Engineer: What is the target?

Analyst: It is the citrate lyase acyl carrier protein from Spirochaetota, or possibly one domain of it. The site is a largely helical face with neighbouring loops and strands, mixing hydrophobic and basic side chains.

Engineer: The target sequence is: MEFIKSEAGSLESSDCLVSVEPSENFILEIVSTVDKQFHELIINDIKSTIEKFKNQHGISELPLKVKIEDRGALSFALKARVMTALSRSIKR

The starting binder, a nanobody numbered sequentially, is: EVKLVESGGGLVQPGGSLRLSCAASGSIFNLALMGWYRQTPGKQRDLVADILSGGNTDYGDSVKGRFTISRDNTKNTVYLQMNSLKPEDTAVYYCYGLDEDIDLYWGQGTQVTVSS

The predicted pose of the binder on its target:
């Protein structure tokens, strides 16, 4: 399965921008404007979404760098943007 | 089970307009995200636009400023207003949606043809 650069979302309030690009190894980079006490929840939401994507496509290792620039997205919005960016990264 | 049904495609002259609709049925809740992709023969699938249930939008660069996405959460329906259409907008337009568990749903596609 081949991958291409993709993005989903925006840097507007209550949204996030997710950027995906091909990489030799999986890299996850998260930058968020919310208080640090919520960072574990944000990380868990992102990681669970990535695992769902891997399971849906039968992928054991992602050759992608995933960057999330969060501006206070609610959990469902964060997960939706991550899944959308990953889905868009699949070369068809 | 969630079902997405597109409508509103057709043939239109360059510079014209079309409005696509996509209704989700079988869902107890509004979809977290609804949107549109398009497939041009011989090319990669292209982002058109999507919209969160809270109203935040995202547009592909090639359609920004010409297309407007909106949704009616009471009808679980997403709309795509396509203005200033160009021949390069010719494609099959697919509705897609994500529920709150991030399960992905696709429609069957509707053809949009922009030609003289």
């Amino acid at each position: 399965m081949e991958f291409i650069k993709s993005e989903a979302g925006s840097l507007e309030s209550s949204d996030c921008l997710v950027s995906v690009e091909p990489s030799e190894n999986f890299i996850l980079e998260i930058v968020s404007t919310v208080d640090k006490q919520f960072h574990e929840l944000i990380i868990n939401d992102i990681k669970s979404t990535i695992e769902k994507f891997k399971n849906q496509h039968g992928i054991s290792e992602l050759p992608l760098k995933v960057k999330i620039e969060d501006r206070g997205a609610l959990s469902f919005a964060l997960k939706a943007r991550v899944m959308t960016a990953l889905s868009r990264s699949i070369k068809r | 089970e969630v079902k997405l049904v597109e409508s509103g495609g057709g043939l239109v002259q360059p510079g014209g307009s079309l409005r696509l609709s996509c209704a989700a049925s079988g869902s107890i809740f509004n979809l977290a995200l609804m949107g549109w992709y398009r497939q041009t023969p011989g090319k990669q699938r292209d982002l058109v636009a999507d919209i969160l249930s809270g109203g935040n939008t995202d547009y592909g660069d090639s359609v920004k400023g010409r297309f407007t996405i909106s949704r009616d959460n009471t009808k679980n329906t997403v709309y795509l207003q396509m203005n200033s259409l160009k021949p390069e907008d010719t494609a099959v337009y697919y509705c897609y949606g994500l529920d709150e568990d991030i399960d992905l749903y696709w429609g069957q596609g509707t053809q949009v043809t922009v030609s003289s």

How do they meet?

Analyst: The binder's CDR1 and CDR3 lie against the target helix bearing F76, A80, M83 and T84, while CDR2 aspartates pair with target R81 and R88. All structures and binding outcomes here are computed, not measured.

Engineer: Is D58N in the binder likely to hurt the interaction?

Analyst: Yes, it likely does. D58 in CDR2 forms a salt bridge with target R88 and hydrogen-bonds to the target's G9 backbone. With asparagine, no reliable complex emerges, suggesting that the charge matters.

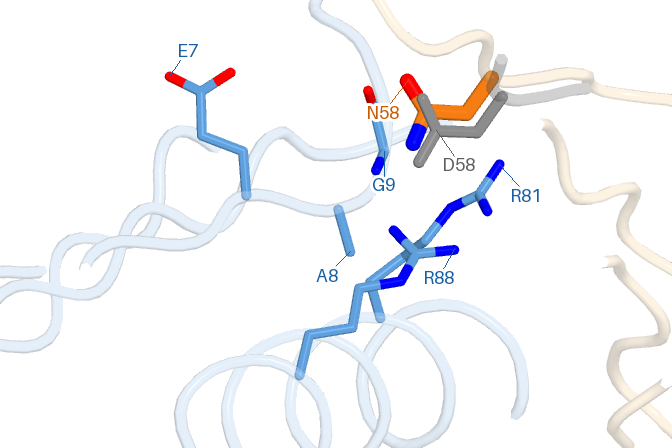
D58N beside target G9, R81 and R88, with the old side chain gray, the new one orange and target residues blue. In every panel, a dashed line is a polar contact in that particular model; the description keeps to bonds found in a majority of the models.

Engineer: Does T57G strengthen the binder's hold?

Analyst: No, predicted binding stays roughly where it was. Either residue only grazes target R81. Binder N56 gains a backbone hydrogen bond to R81 without evident benefit, so the start remains the running best.

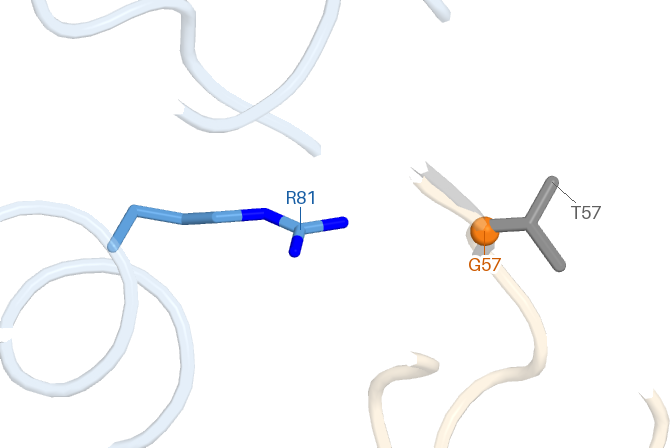
T57G with target R81.

Engineer: Would Y96F outcompete the running best?

Analyst: No, it is predicted to lose. Y96, at the base of CDR3, hydrogen-bonds to target R88. Phenylalanine lacks the hydroxyl and leaves the pose uncertain, so that bond probably helps seat the binder.

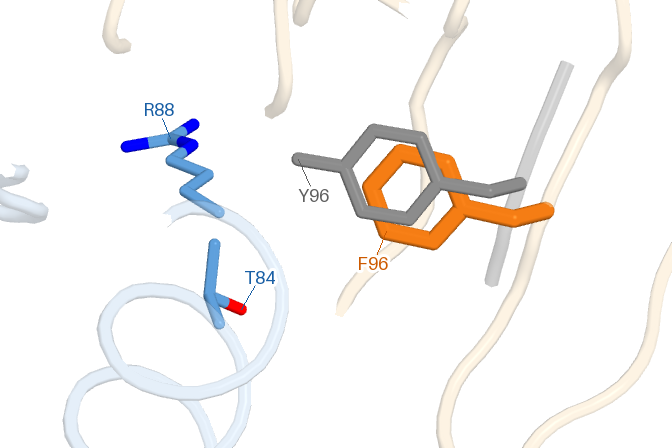
Y96F with target T84 and R88.

Engineer: Does D103W tend to improve or spoil binding?

Analyst: It tends to spoil it in the predictions. D103 in CDR3 pairs with target K52, and the mutant finds no dependable placement. Tryptophan may be too bulky; whether the charge itself is needed remains open.

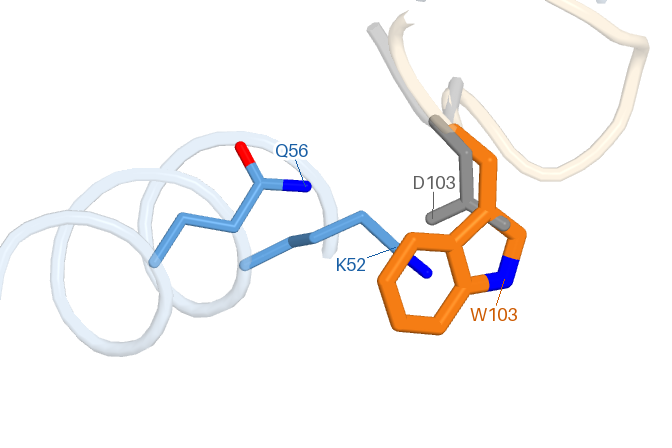
D103W with target K52 and Q56.

Engineer: What does L33V/D58T do to the strength of the complex?

Analyst: It is predicted to weaken it. L33 in CDR1 rests against target A80 and T84, and valine is shorter, while threonine cannot replace the salt bridge from D58 to target R88. The pose becomes doubtful, and either mutation could be responsible.

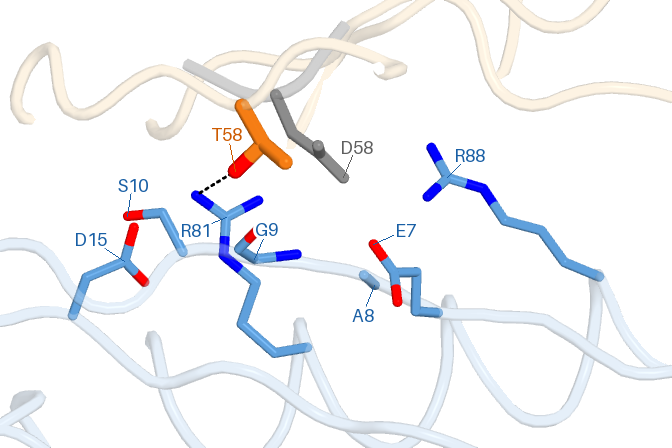
D58T with target G9, R81 and R88.

Engineer: Does I102L bind more tightly than the running best?

Analyst: Yes, more tightly by prediction, and it becomes the running best. This CDR3 residue keeps target K52, K79 and M83, reaches T49 and adds a backbone hydrogen bond to Q56, though both it and binder L33 lose A80. Leucine branches farther from the backbone, which may fit better between the helices.

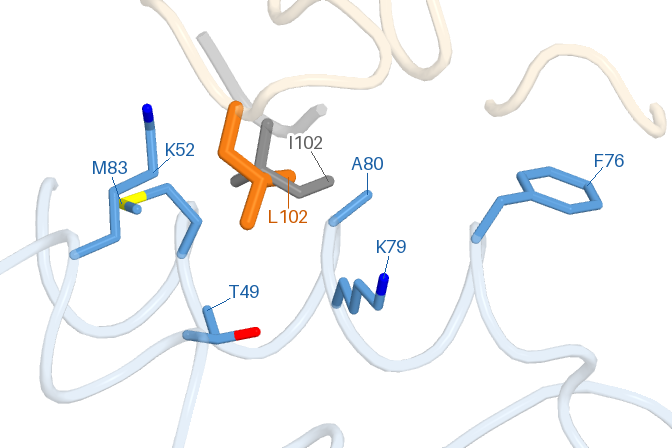
I102L with target T49, K52, K79 and M83.

Engineer: Is D50E/S53G likely to hurt?

Analyst: Yes, it likely hurts badly, leaving no credible pose. In CDR2, D50 bridges target R81 and R88, whereas S53 just brushes F76. Glutamate's extra length may upset that pairing, but glycine could also loosen the loop.

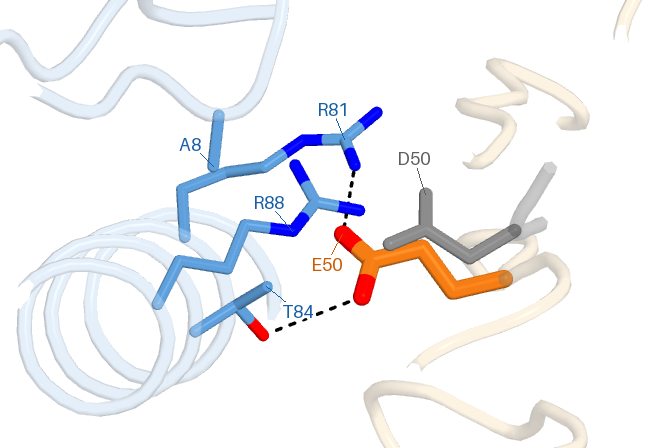
D50E with target R81 and R88.

Engineer: Does L104F strengthen the hold?

Analyst: Yes, predicted binding strengthens greatly, and the mutation is carried forward. L104 in CDR3 has no lasting contact, while phenylalanine lies against target M83 and S87. The ring probably covers helix surface that leucine leaves open.

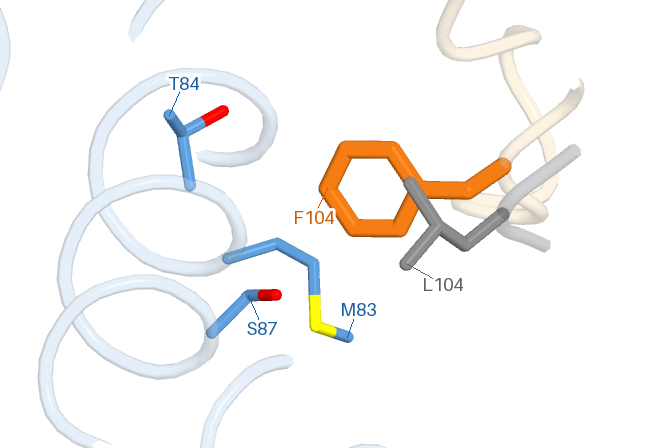
L104F with target M83, T84 and S87.

Engineer: Would L52T/G54R outcompete the running best?

Analyst: No, it is predicted to lose heavily, with no trustworthy pose. L52 in CDR2 presses against target A77 and R81, and G54 skims F76. Threonine offers less hydrophobic surface and arginine brings positive charge to a basic face, but their effects cannot be separated.

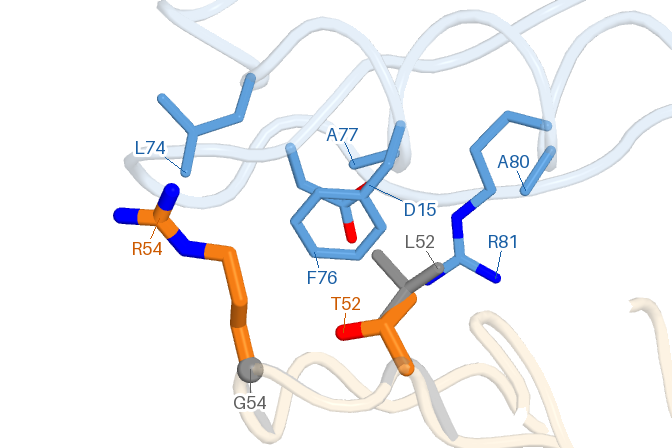
L52T/G54R laid onto the earlier design's pose, near target F76, A77 and R81.

Engineer: Does L98F improve or spoil binding?

Analyst: It spoils predicted binding severely. Both side chains at this CDR3 position touch target A80 and M83. Binder L33 regains A80, but F104 loses target S87. The ring may crowd its neighbours, though these small shifts hardly explain such a drop.

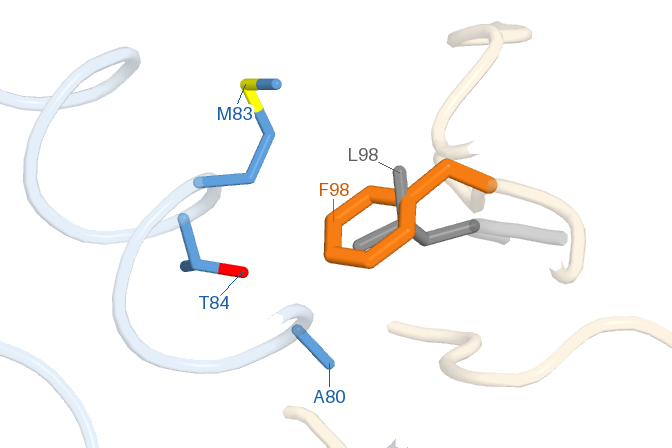
L98F with target A80, M83 and T84.

Engineer: What does D103Y do to the complex?

Analyst: It strengthens the modelled complex and joins the running best. Tyrosine trades the salt bridge for packing against target K52 and Q56, while binder L102 lets go of K52. So the charge is dispensable here, and a ring smaller than tryptophan's seems to suit those long side chains.

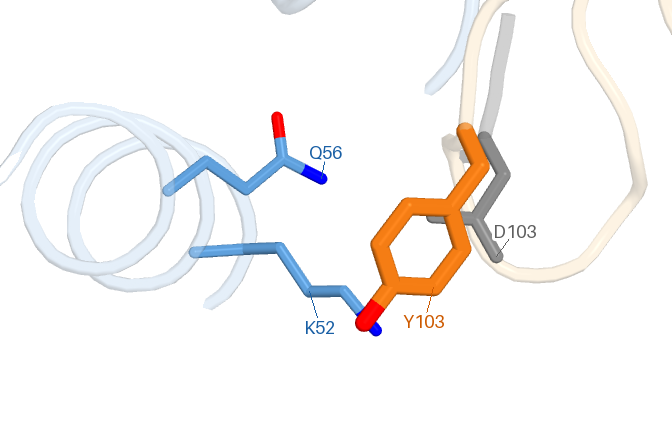
D103Y with target K52 and Q56.

Engineer: Does L52N bind more tightly than the running best?

Analyst: No, far less tightly by prediction. Leucine now contacts target F76, A77 and R81, and asparagine gives no settled pose. Since the two are similar in size, the position probably needs hydrophobic character.

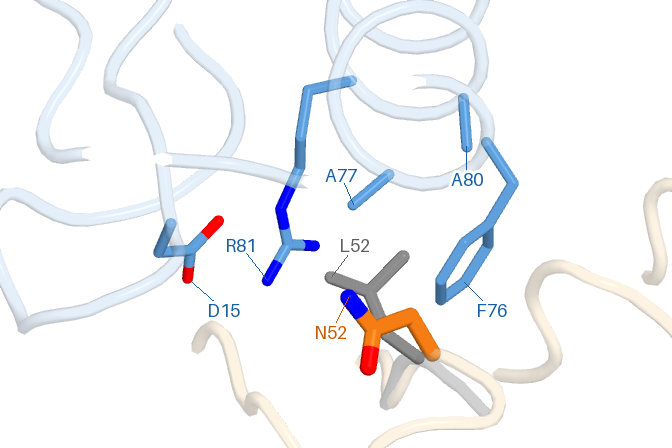
L52N laid onto the earlier design's pose, near target F76, A77 and R81.

Engineer: Is L33S likely to hurt?

Analyst: Yes, it likely hurts a great deal. Serine scarcely reaches target T84, where leucine sits snugly. Binder R45 and Y96 gain contacts, but L102, Y103 and F104 lose target T49, K52 and M83, respectively. L33 may therefore help hold CDR3 in place.

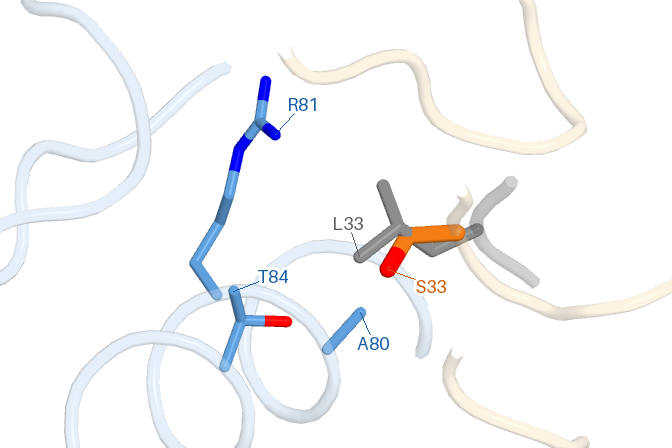
L33S with target A80, R81 and T84.

Engineer: Does S53L/F104Y strengthen the hold?

Analyst: No, predicted binding gets weaker. L53 makes fuller contact with target F76, and Y104 keeps M83 and S87 while hydrogen-bonding to T84. Binder L102 regains target K52, but Y103 loses Q56. The added bonds may not repay burying a hydroxyl, though the contacts do not settle which mutation is costly.

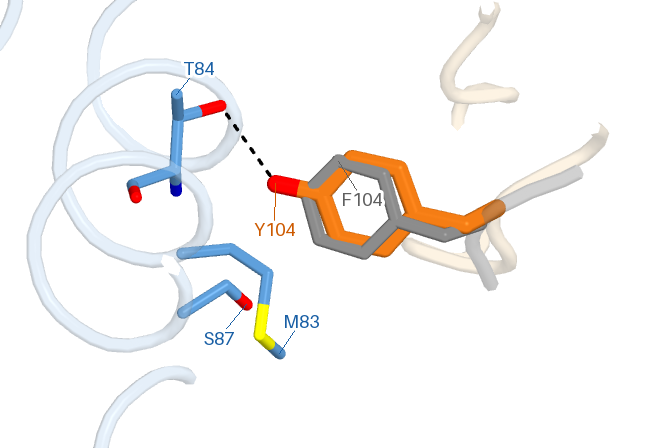
F104Y with target M83, T84 and S87.

Engineer: Would L31F/A32I outcompete the running best?

Analyst: Yes, it is predicted to, and both CDR1 mutations are kept. Isoleucine packs against target F76 and A80, which alanine only grazes, while position 31 makes no consistent contact either way. Filling that hydrophobic gap is a plausible explanation, but neither mutation is tested alone.

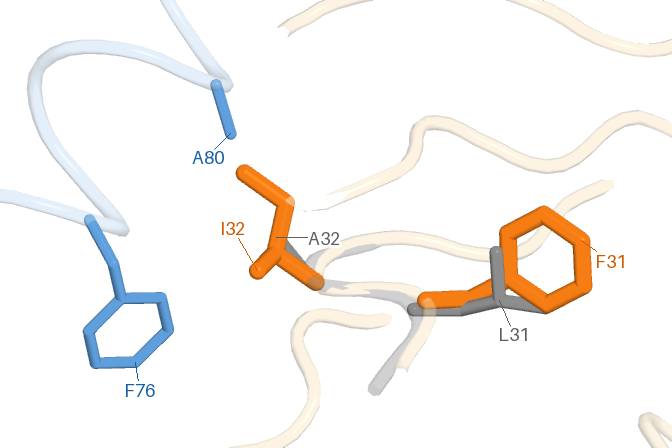
L31F/A32I with target F76 and A80.

Engineer: Does L33H/L52E improve or spoil binding?

Analyst: It spoils it drastically in the predictions, and no clear pose survives. L33 covers target T84, and L52 covers A77 and R81. Polar replacements probably suit neither patch, even with R81 available to pair with glutamate.

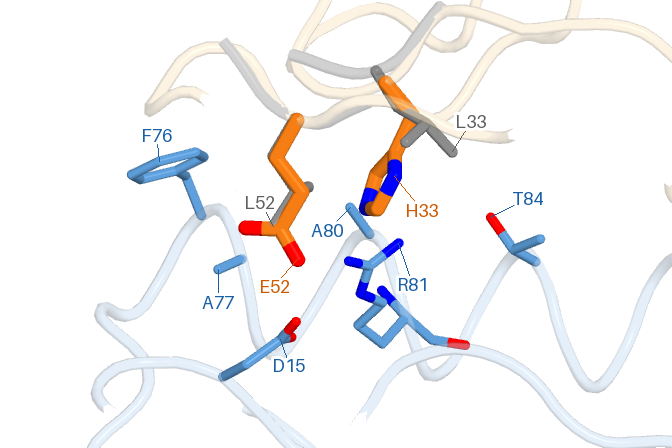
L33H/L52E laid onto the earlier design's pose, near target A77, R81 and T84.

Engineer: What does L102F do to the complex?

Analyst: It weakens the modelled complex sharply. Phenylalanine retains target K79, M83 and the backbone hydrogen bond to Q56, but loses T49. A rigid ring may fit poorly where leucine tucks in.

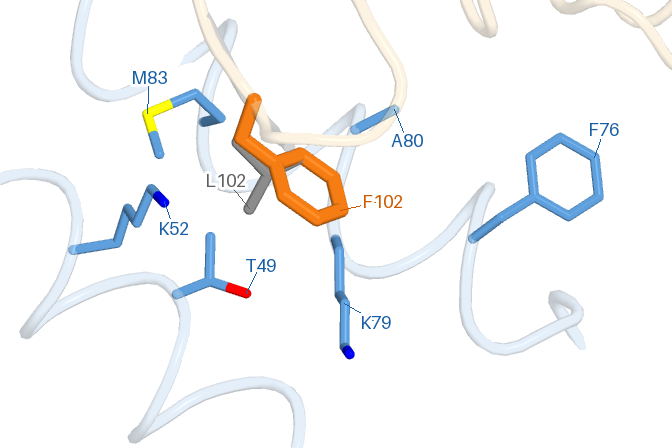
L102F with target T49, K79 and M83.

Engineer: Does T57L bind more tightly than the running best?

Analyst: No, about as tightly by prediction, so it is not kept. Both residues merely brush target S10, D15 and R81, although binder N56 gains a hydrogen bond to the target's S14 backbone. As with glycine, this side chain seems to matter little.

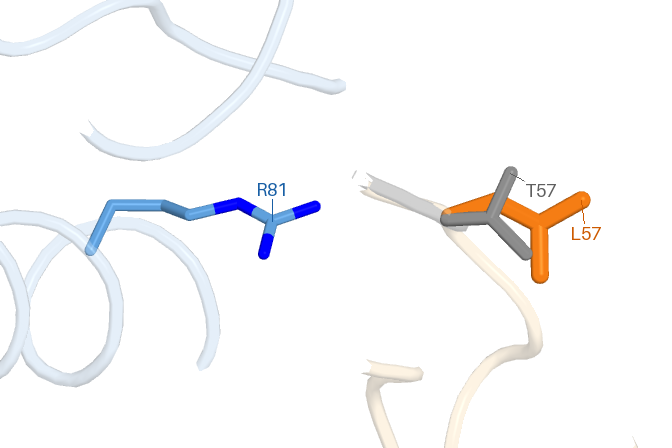
T57L with target R81.

Engineer: Is L33Y likely to hurt?

Analyst: Yes, it likely hurts severely. Leucine fits against target T84, while tyrosine yields no convincing complex. Given that serine also fares poorly, the space seems to call for a medium-sized hydrophobic residue.

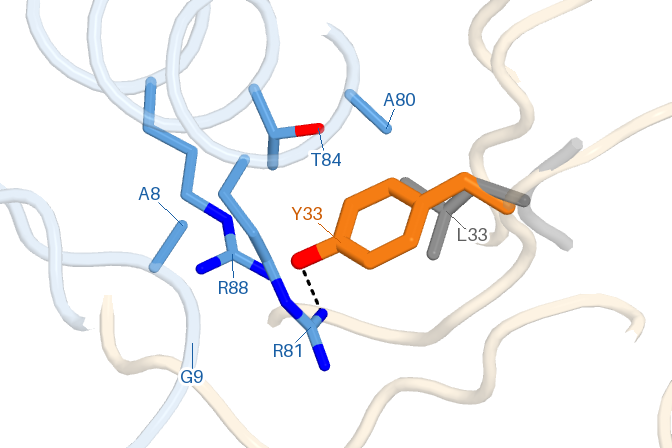
L33Y with target A80, R81, T84 and R88.

Engineer: Which design is best overall?

Analyst: The one carrying L31F/A32I/I102L/D103Y/L104F. It has a confidently modelled interface and is predicted to bind far better than the start.

Its sequence is: EVKLVESGGGLVQPGGSLRLSCAASGSIFNFILMGWYRQTPGKQRDLVADILSGGNTDYGDSVKGRFTISRDNTKNTVYLQMNSLKPEDTAVYYCYGLDEDLYFYWGQGTQVTVSS

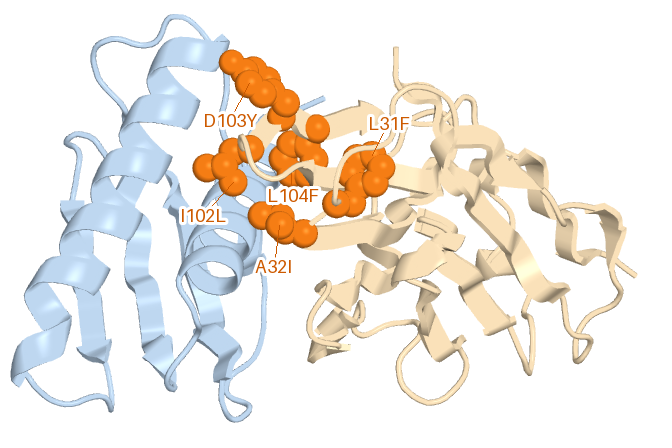
The final complex, with the target pale blue, the binder pale orange and side chains that differ from the start as orange spheres.

Engineer: What does this target want from a binder?

Analyst: The predictions favor a polar anchor beside closely fitted hydrophobic packing. The anchor is binder D50, D58 and Y96 around target R88, with D50 also reaching R81. Along the target helix from F76 to S87, they favor leucines at binder positions 33, 52 and 98, phenylalanine at 104, and isoleucine at 32, tested only alongside F31. Binder L102 suits target T49, K79 and M83, and Y103 suits K52 and Q56, while position 57 is tolerant.

They disfavor removing the charge at binder position 58 or the hydroxyl at 96, polar residues at 33 or 52, rings at 33, 98 or 102, and tryptophan at 103. Extra bulk appears to pay only where there is open target surface to cover.